The target was ribosomal-protein-alanine N-acetyltransferase from Chamaesiphon.

Target sequence: MGLDVTVNSISVEEIDSIVILDRLCFGGLWSIDSYRRELTNENSHFIGVSIDKTFAPDTAGIIGFGCFWAILDEAHITLLGIHPQYQRQGLGQLLLSALIDKARSIEMARATLEVRDSNHGAIQLYEKNGFQTVGRRKKYYQDTGEDGIIMWRGGLQDPNFRHIVV

Starting nanobody, numbered sequentially along the chain: DVQLVESGGGLVQPGGSLRLSCAASGFTFDIIVMGWFRQAPGKEREFIGAIYWIFGITWYAYSEKGRFTISRDNSKNTLYLQMNSLRPEDTAVYYCAAWVRRGREGFLSNYWGQGTLVTVSS

The predicted pose of the binder on its target:
Amino acid sequence: MGLDVTVNSISVEEIDSIVILDRLCFGGLWSIDSYRRELTNENSHFIGVSIDKTFAPDTAGIIGFGCFWAILDEAHITLLGIHPQYQRQGLGQLLLSALIDKARSIEMARATLEVRDSNHGAIQLYEKNGFQTVGRRKKYYQDTGEDGIIMWRGGLQDPNFRHIVV
Amino acid sequence: DVQLVESGGGLVQPGGSLRLSCAASGFTFDIIVMGWFRQAPGKEREFIGAIYWIFGITWYAYSEKGRFTISRDNSKNTLYLQMNSLRPEDTAVYYCAAWVRRGREGFLSNYWGQGTLVTVSS
């Protein structure tokens, strides 16, 4: 029943698909030039989730992507989005796990992210994956006046590492 | 042009304290992380600790516990390192570094200061 899903790094050759996904997921957060610079930046790591392109031809089969910056021993997750038509199927978890796997493979000790305090679904996903709230800034998101929450997960290099934490 | 200028180094006796400053200037973009490093003669550069700039959250190298404290002053774009209970093995050149987002385009860049010498000797 389920679609065959693959997880791969994204390269600059896939930029047109990423720009479309940016519009669909985030309303057009970054310009194509910004994506080109980030996709060629060695400290920026993009991971994509794909299906057979016949089911998602507009994005050449890519139905989700995420990115983090490697700063020191910290992976700063900057983007995580799933195509609206494919949400609520566990793909957010799959993508987050893949980002963490990449961070672990390049010896990152921790992951961090910023999220709107109203985004309860994303916060719940992150908490299930061992992220904890470590900071809050009132009115951090200027477009809505929402508070920003910073969440952190350590222990990426622990011998007993698990993606999901109870 | 972004510049990071460390100051506050010098000669100090064992057991003493010293406060280093790193003044950041010449930027029109967001600082994401700033941090302190040191390099003793003949050794690799060693991470001390860092601060997530906008949220003020600090973290330290595992080996560096309790003697050094990182803080910042947003109004002056200045990073601080308070060093207490100094030992001869803390003798090193101390560097600050910053990771920044350039402009609205989101490009990540990093910058290093020239360093300030700390000598711990009787």

Structures and binding changes alike came from a computational model's assessment of predicted interfaces, not from measurement.

The first trial made the binder edits Ile54→Asp + Arg104→Leu. In CDR2, Ile54 had a backbone hydrogen bond with target Arg137; in CDR3, Arg104 had no consistent partner. Predicted binding was weaker, so the starting nanobody remained the working design. The variant could not be placed reliably, leaving the loss unexplained.

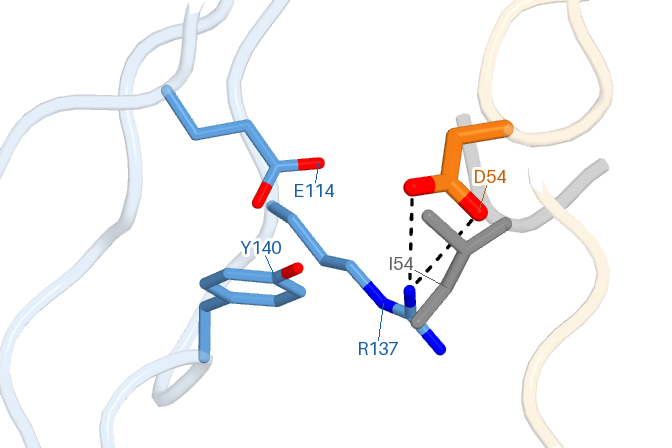
Ile54→Asp near target Glu114, Arg137 and Tyr140, with the old side chain gray, the new one orange and target residues blue. Dashes in these pictures mark polar contacts in a single prediction; the text goes by what most predictions agree on, which may be fewer bonds.

Ile57→Asp changed a CDR2 residue that rested against target Val134 and Trp152. The variant was a poorer predicted binder. Its position was uncertain, but a carboxylate probably suited this nonpolar patch badly because burying a charge is costly.

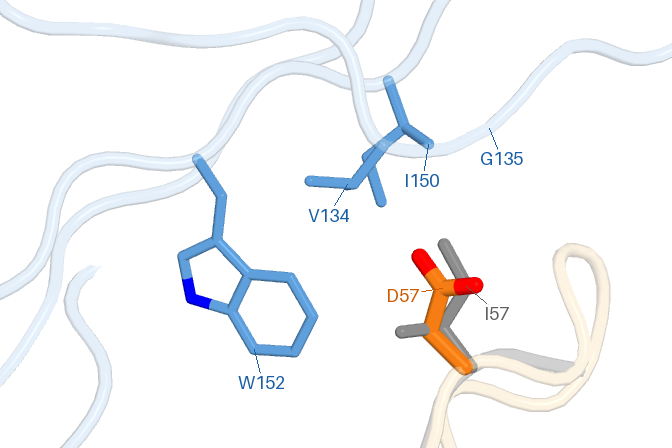
Ile57→Asp, overlaid on the earlier pose, near target Val134 and Trp152.

In CDR3, Trp99→Met + Gly106→His replaced a ring lying against target Ile71 and Leu72 and a glycine grazing target Glu38 and Trp69. Predicted binding was much weaker. No dependable complex emerged; lost aromatic surface, added bulk at 106, or both could have been responsible.

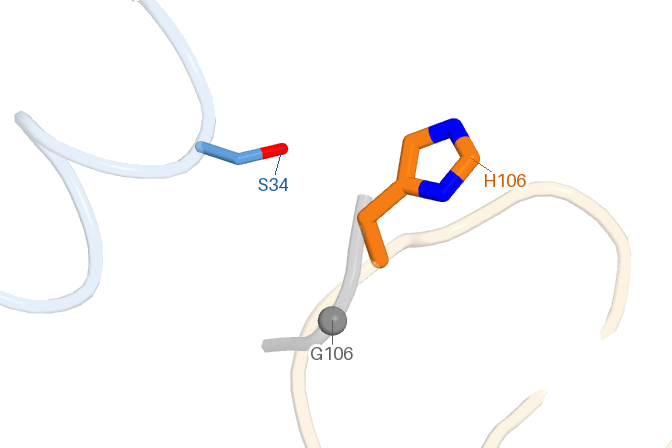
Gly106→His, overlaid on the earlier pose, near target Ser34.

Ile57→Val + Arg101→Lys shortened the residue against target Val134 and Trp152 and exchanged the CDR3 arginine against target Trp69. Predicted binding was essentially unchanged, and neither edit was kept. Both replacements retained those contacts, consistent with their similar chemistry. Binder Tyr52 switched its hydrogen bond from target Glu114 to Glu74, and binder Ile54 settled against target Arg137.

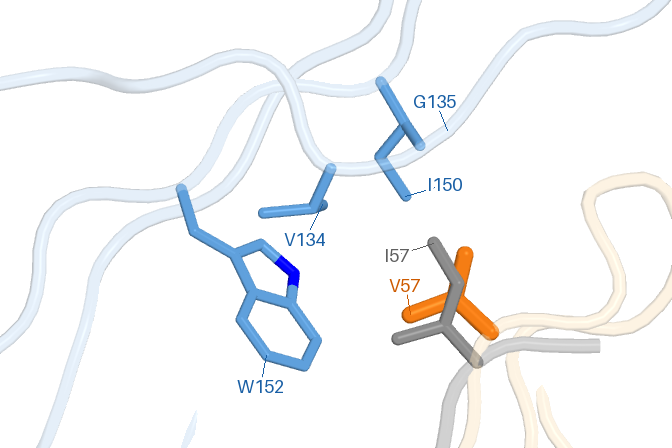
Ile57→Val near target Val134 and Trp152.

Phe55→Glu altered a CDR2 ring that covered target Gly135, Arg136, Arg137 and Ile150. Predicted binding weakened. The new contacts were uncertain, but any attraction to the arginines apparently failed to replace the ring's packing.

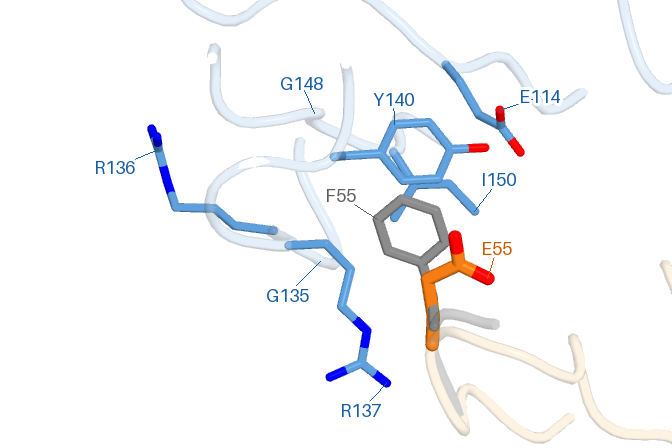
Phe55→Glu, overlaid on the earlier pose, near target Arg136, Arg137 and Ile150.

Ile54→Asp + Gly106→Asn revisited the residue with a backbone bond to target Arg137 and the glycine beside target Glu38 and Trp69. Predicted binding stayed about level, and the working design stood. Asp54 formed a salt bridge with target Arg137 but approached the like-charged Glu114, effects that may have cancelled. Asn106 only brushed target Trp69, while binder Arg101 gained a hydrogen bond to target Tyr140.

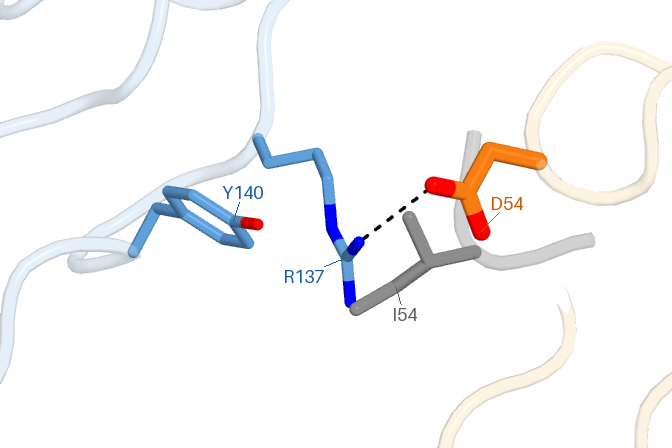
Ile54→Asp near target Arg137 and Tyr140.

Within CDR2, Ala50→Leu + Phe55→Thr enlarged a residue that just reached target Leu72 and removed the ring over target residues 135–137 and Ile150. This gave a poorer predicted binder. Without a trustworthy structure, crowding at 50 could not be distinguished from lost packing at 55.

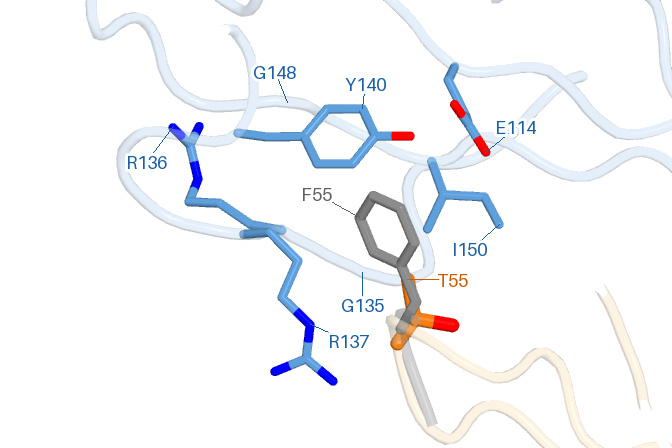
Phe55→Thr, overlaid on the earlier pose, near target Arg136, Arg137 and Ile150.

Next came Tyr52→Phe + Trp59→Leu + Gly106→Tyr. In CDR2, Tyr52 had contacted target His76 and Ile150 and hydrogen-bonded to Glu114, while Trp59 lay against target Glu74 and Arg110; Gly106 had skimmed target Glu38 and Trp69. Predicted binding was weaker. Placement was doubtful, and the missing hydroxyl, lost indole and bulkier loop were all plausible causes.

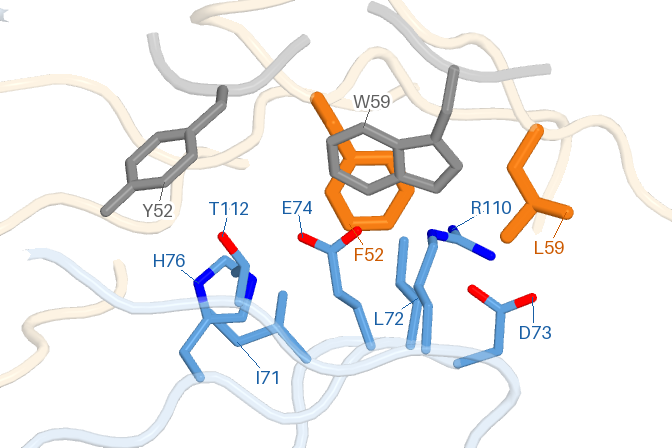
Tyr52→Phe and Trp59→Leu near target Glu74, His76 and Arg110.

Phe55→Asn + Trp59→Phe + Arg101→Glu changed residues touching, respectively, the target's Arg137 strand, its Glu74 and Arg110, and its Trp69. The result was a far poorer predicted binder. It had no well-defined position; reduced aromatic surface and the charge reversal may each have contributed.

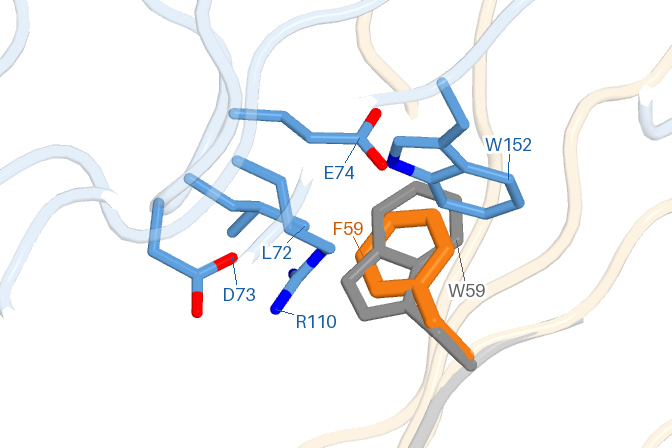
Trp59→Phe, overlaid on the earlier pose, near target Glu74 and Arg110.

Trp59→Glu + Trp99→Leu + Glu105→Gln replaced one indole against target Glu74 and Arg110 and another against target Ile71 and Leu72. CDR3 Glu105 had made a salt bridge with target Arg37 and a backbone hydrogen bond with Ser34. Predicted binding became much weaker. New contacts were unresolved, but removing two large rings and a charge pair probably cost too much.

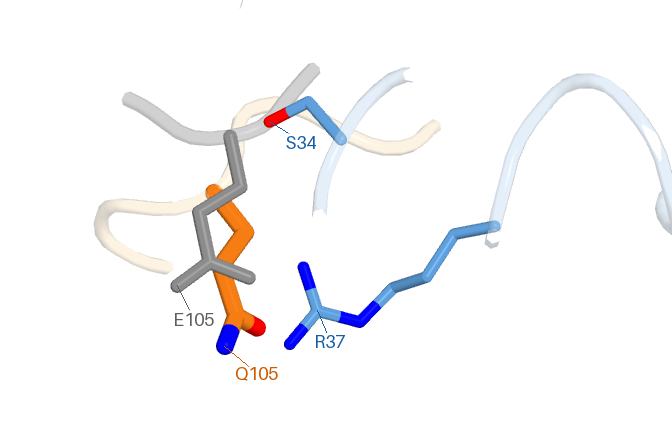
Glu105→Gln, overlaid on the earlier pose, near target Ser34 and Arg37.

Trp59→Asn + Gly106→Ile again exchanged the ring against target Glu74 and Arg110 and the glycine near target Glu38 and Trp69. The variant was a poorer predicted binder. It lacked a reliable placement, although the loss fitted a need for tryptophan at 59, which was never edited alone.

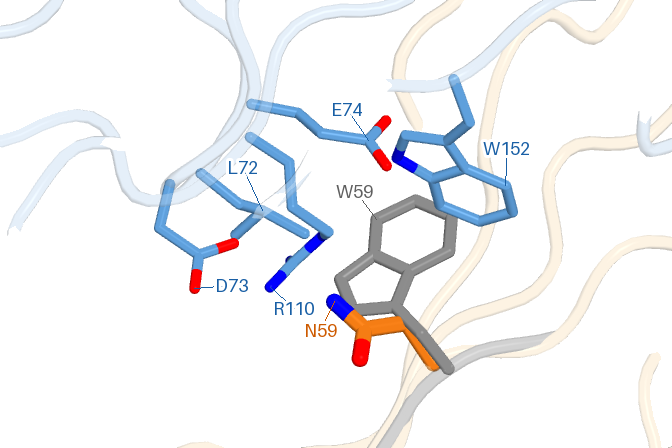
Trp59→Asn, overlaid on the earlier pose, near target Glu74 and Arg110.

Arg101→Ile changed only the CDR3 residue leaning on target Trp69. Weaker predicted binding followed. The geometry was uncertain, but the earlier tolerance of lysine suggested that a long, positive side chain suited this site better than a branched hydrocarbon.

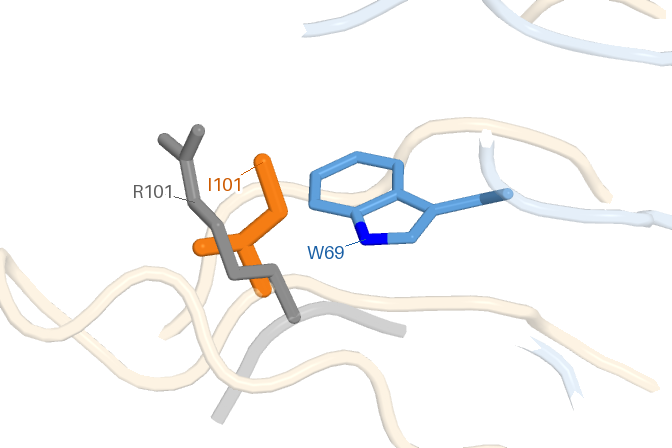
Arg101→Ile near target Trp69.

Phe107→Lys replaced the CDR3 ring lying against Arg37 in a target helix. Predicted binding was far weaker. Although no convincing complex was obtained, lysine probably sacrificed aromatic packing while bringing two positive charges together.

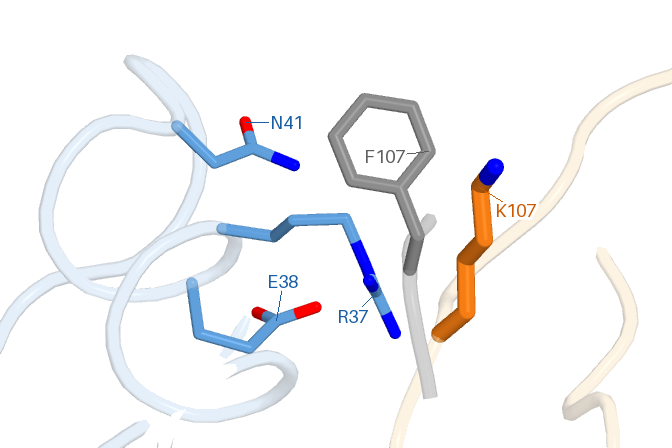
Phe107→Lys near target Arg37, Glu38 and Asn41.

Asp30→Tyr + Ile32→Leu + Tyr52→Gln spanned CDR1 and CDR2. Asp30 had lacked a stable partner, Ile32 had touched target Trp69 and Ile71, and Tyr52 had engaged target His76, Ile150 and Glu114. Predicted binding was stronger, and this variant became the working design. Tyr30 lay against target Arg137 and Tyr140, Leu32 kept the isoleucine's partners, and Gln52 lightly touched target Glu74 and Thr112. Binder Phe55 traded target Arg136 and Arg137 for Val134, and binder Ile54 lost its backbone bond. Binder Glu105 gained contact with target Trp30 and a hydrogen bond to the target's Ser31 backbone. The new aromatic packing plausibly helped, but no edit was isolated.

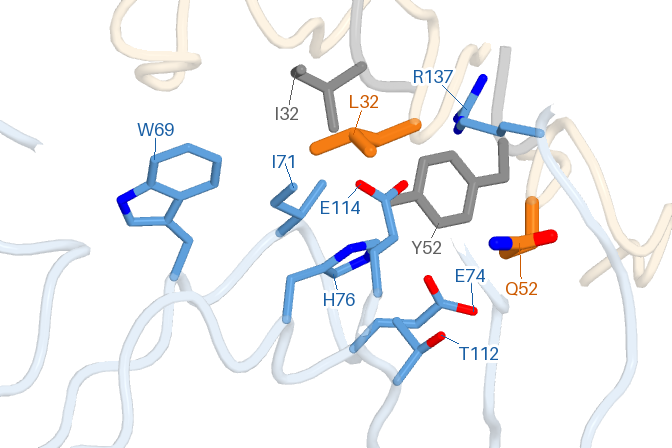
Tyr52→Gln and Ile32→Leu near target Trp69, Ile71, Glu74 and Thr112.

Arg104→Leu + Phe107→Tyr changed a CDR3 arginine without lasting contacts and the ring against target Arg37. This produced a better predicted binder, and both edits were carried forward. Leu104 nestled among target Leu29, Tyr140 and Tyr141 and made a backbone hydrogen bond with Trp30, while Tyr107 stayed against target Arg37. Binder Glu105 lost a backbone bond with target Trp30, and binder Trp59 left target Glu74. Filling the hydrophobic patch was a likely benefit, though perhaps dependent on context, since Leu104 had also appeared in the first trial.

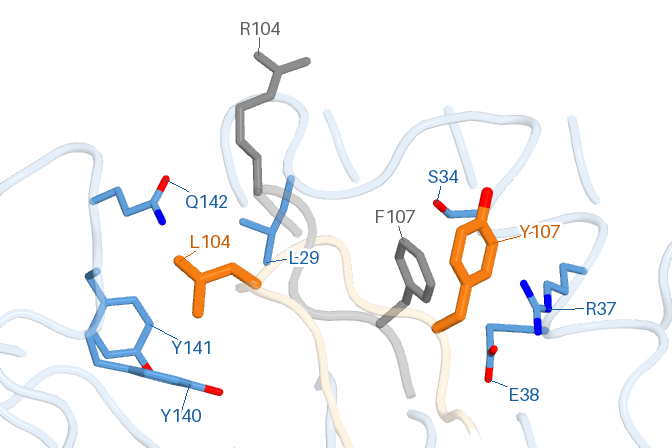
Arg104→Leu and Phe107→Tyr near target Leu29, Arg37, Tyr140 and Tyr141.

Thr58→Pro altered a CDR2 residue with no persistent target contact. Predicted binding grew stronger, and the edit joined the working design. Pro58 had no regular partner either, but binder Gln52 gained a hydrogen bond to target Thr112, and binder Ile54 and Trp59 met target Gly135 and Glu74, respectively. Proline restricts the backbone and may have held its neighbours in a favorable arrangement.

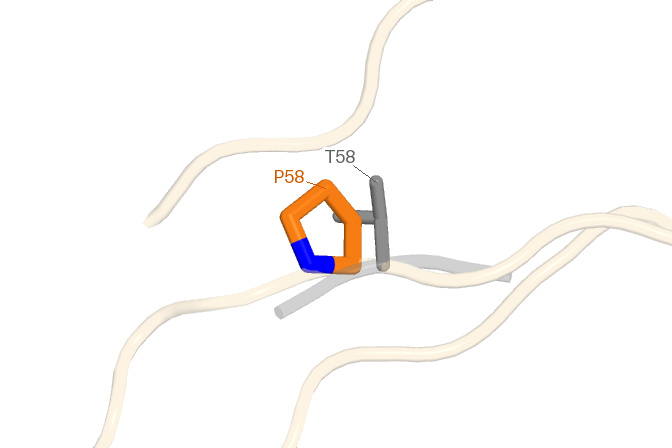
Thr58→Pro, with no target residue close enough to draw.

Tyr30→Phe + Arg101→Glu + Leu108→Tyr followed. Tyr30 had touched target Arg137 and Tyr140, and CDR3 Leu108 had touched target Trp69 and Ile71. Arg101, still against target Trp69, by then also formed a salt bridge with target Glu114 and a hydrogen bond with Tyr140. Predicted binding was much weaker, and the edits were discarded. All three replacements kept their packing partners, and Glu101 still bonded to target Tyr140, but it faced target Glu114 with a like charge. Binder Leu104 lost its backbone bond with target Trp30, while binder Glu105 gained one with target Ser34. Repulsion replacing the salt bridge seemed the likeliest cause, though it was not tested separately.

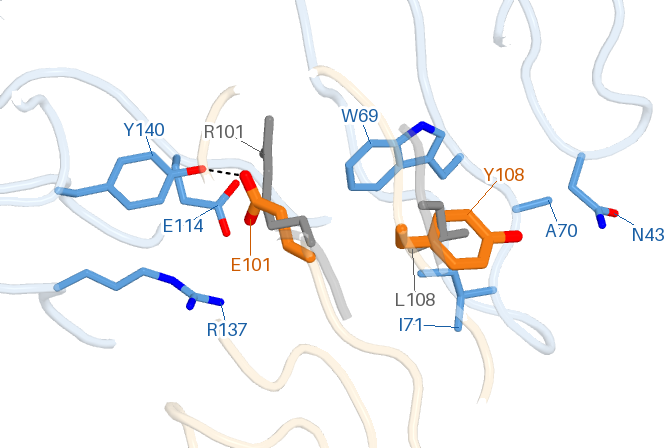
Arg101→Glu and Leu108→Tyr near target Trp69, Ile71, Glu114 and Tyr140.

Leu108→Phe enlarged the residue against target Trp69 and Ile71. Predicted binding hardly moved, and leucine was retained. Phe108 touched the same pair, suggesting that the site accepted a ring without benefiting from it.

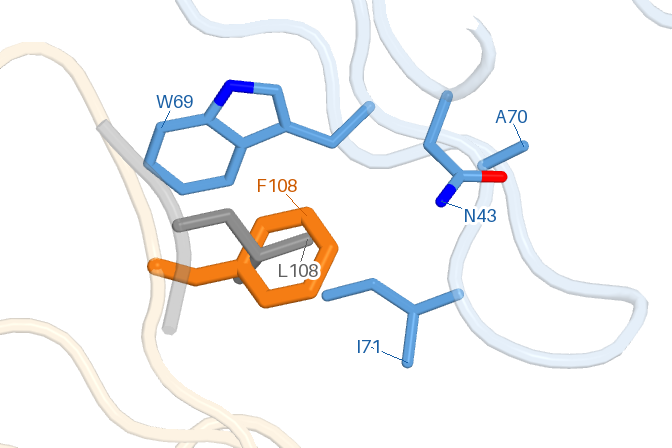
Leu108→Phe near target Trp69 and Ile71.

The best design carried Asp30→Tyr + Ile32→Leu + Tyr52→Gln + Thr58→Pro + Arg104→Leu + Phe107→Tyr. It was a far better predicted binder than the starting nanobody, with a confidently modelled interface.

Final sequence: DVQLVESGGGLVQPGGSLRLSCAASGFTFYILVMGWFRQAPGKEREFIGAIQWIFGIPWYAYSEKGRFTISRDNSKNTLYLQMNSLRPEDTAVYYCAAWVRRGLEGYLSNYWGQGTLVTVSS

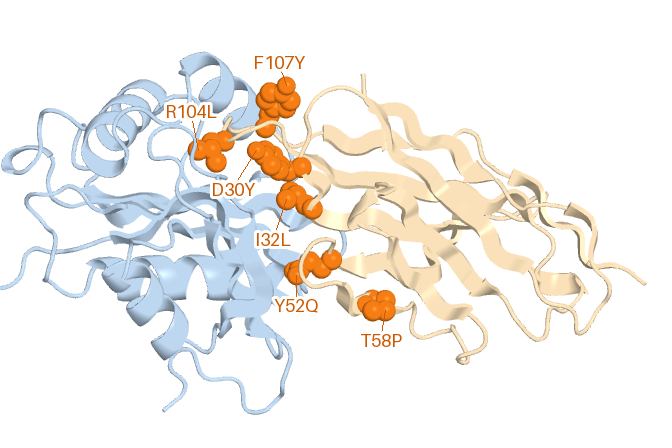
The final complex, with the target pale blue, the binder pale orange and side chains differing from the start as orange spheres.

Overall, the predictions favored hydrophobic cover for target Trp69, Ile71 and Leu72, supplied by binder Leu32, Val33, Phe47, Trp99 and Leu108. Nonpolar side chains also suited binder position 104, among target Leu29, Tyr140 and Tyr141, and positions 54 and 55, over the strands bearing target Val134, Ile150 and Trp152. The preferred design met target Arg137, Arg110 and Arg37 with aromatic rings at binder positions 30, 59 and 107, respectively. It also had a long, positive side chain at 101 opposite target Glu114, glutamine at 52 bonding to target Thr112, and proline at 58, which probably shaped CDR2.

In the starting design, single edits argued against acidic residues at binder positions 55 and 57, isoleucine at 101 and lysine at 107. Less directly, predictions for combined edits disfavored a negative charge at 101 and replacement of binder Trp59 or Trp99.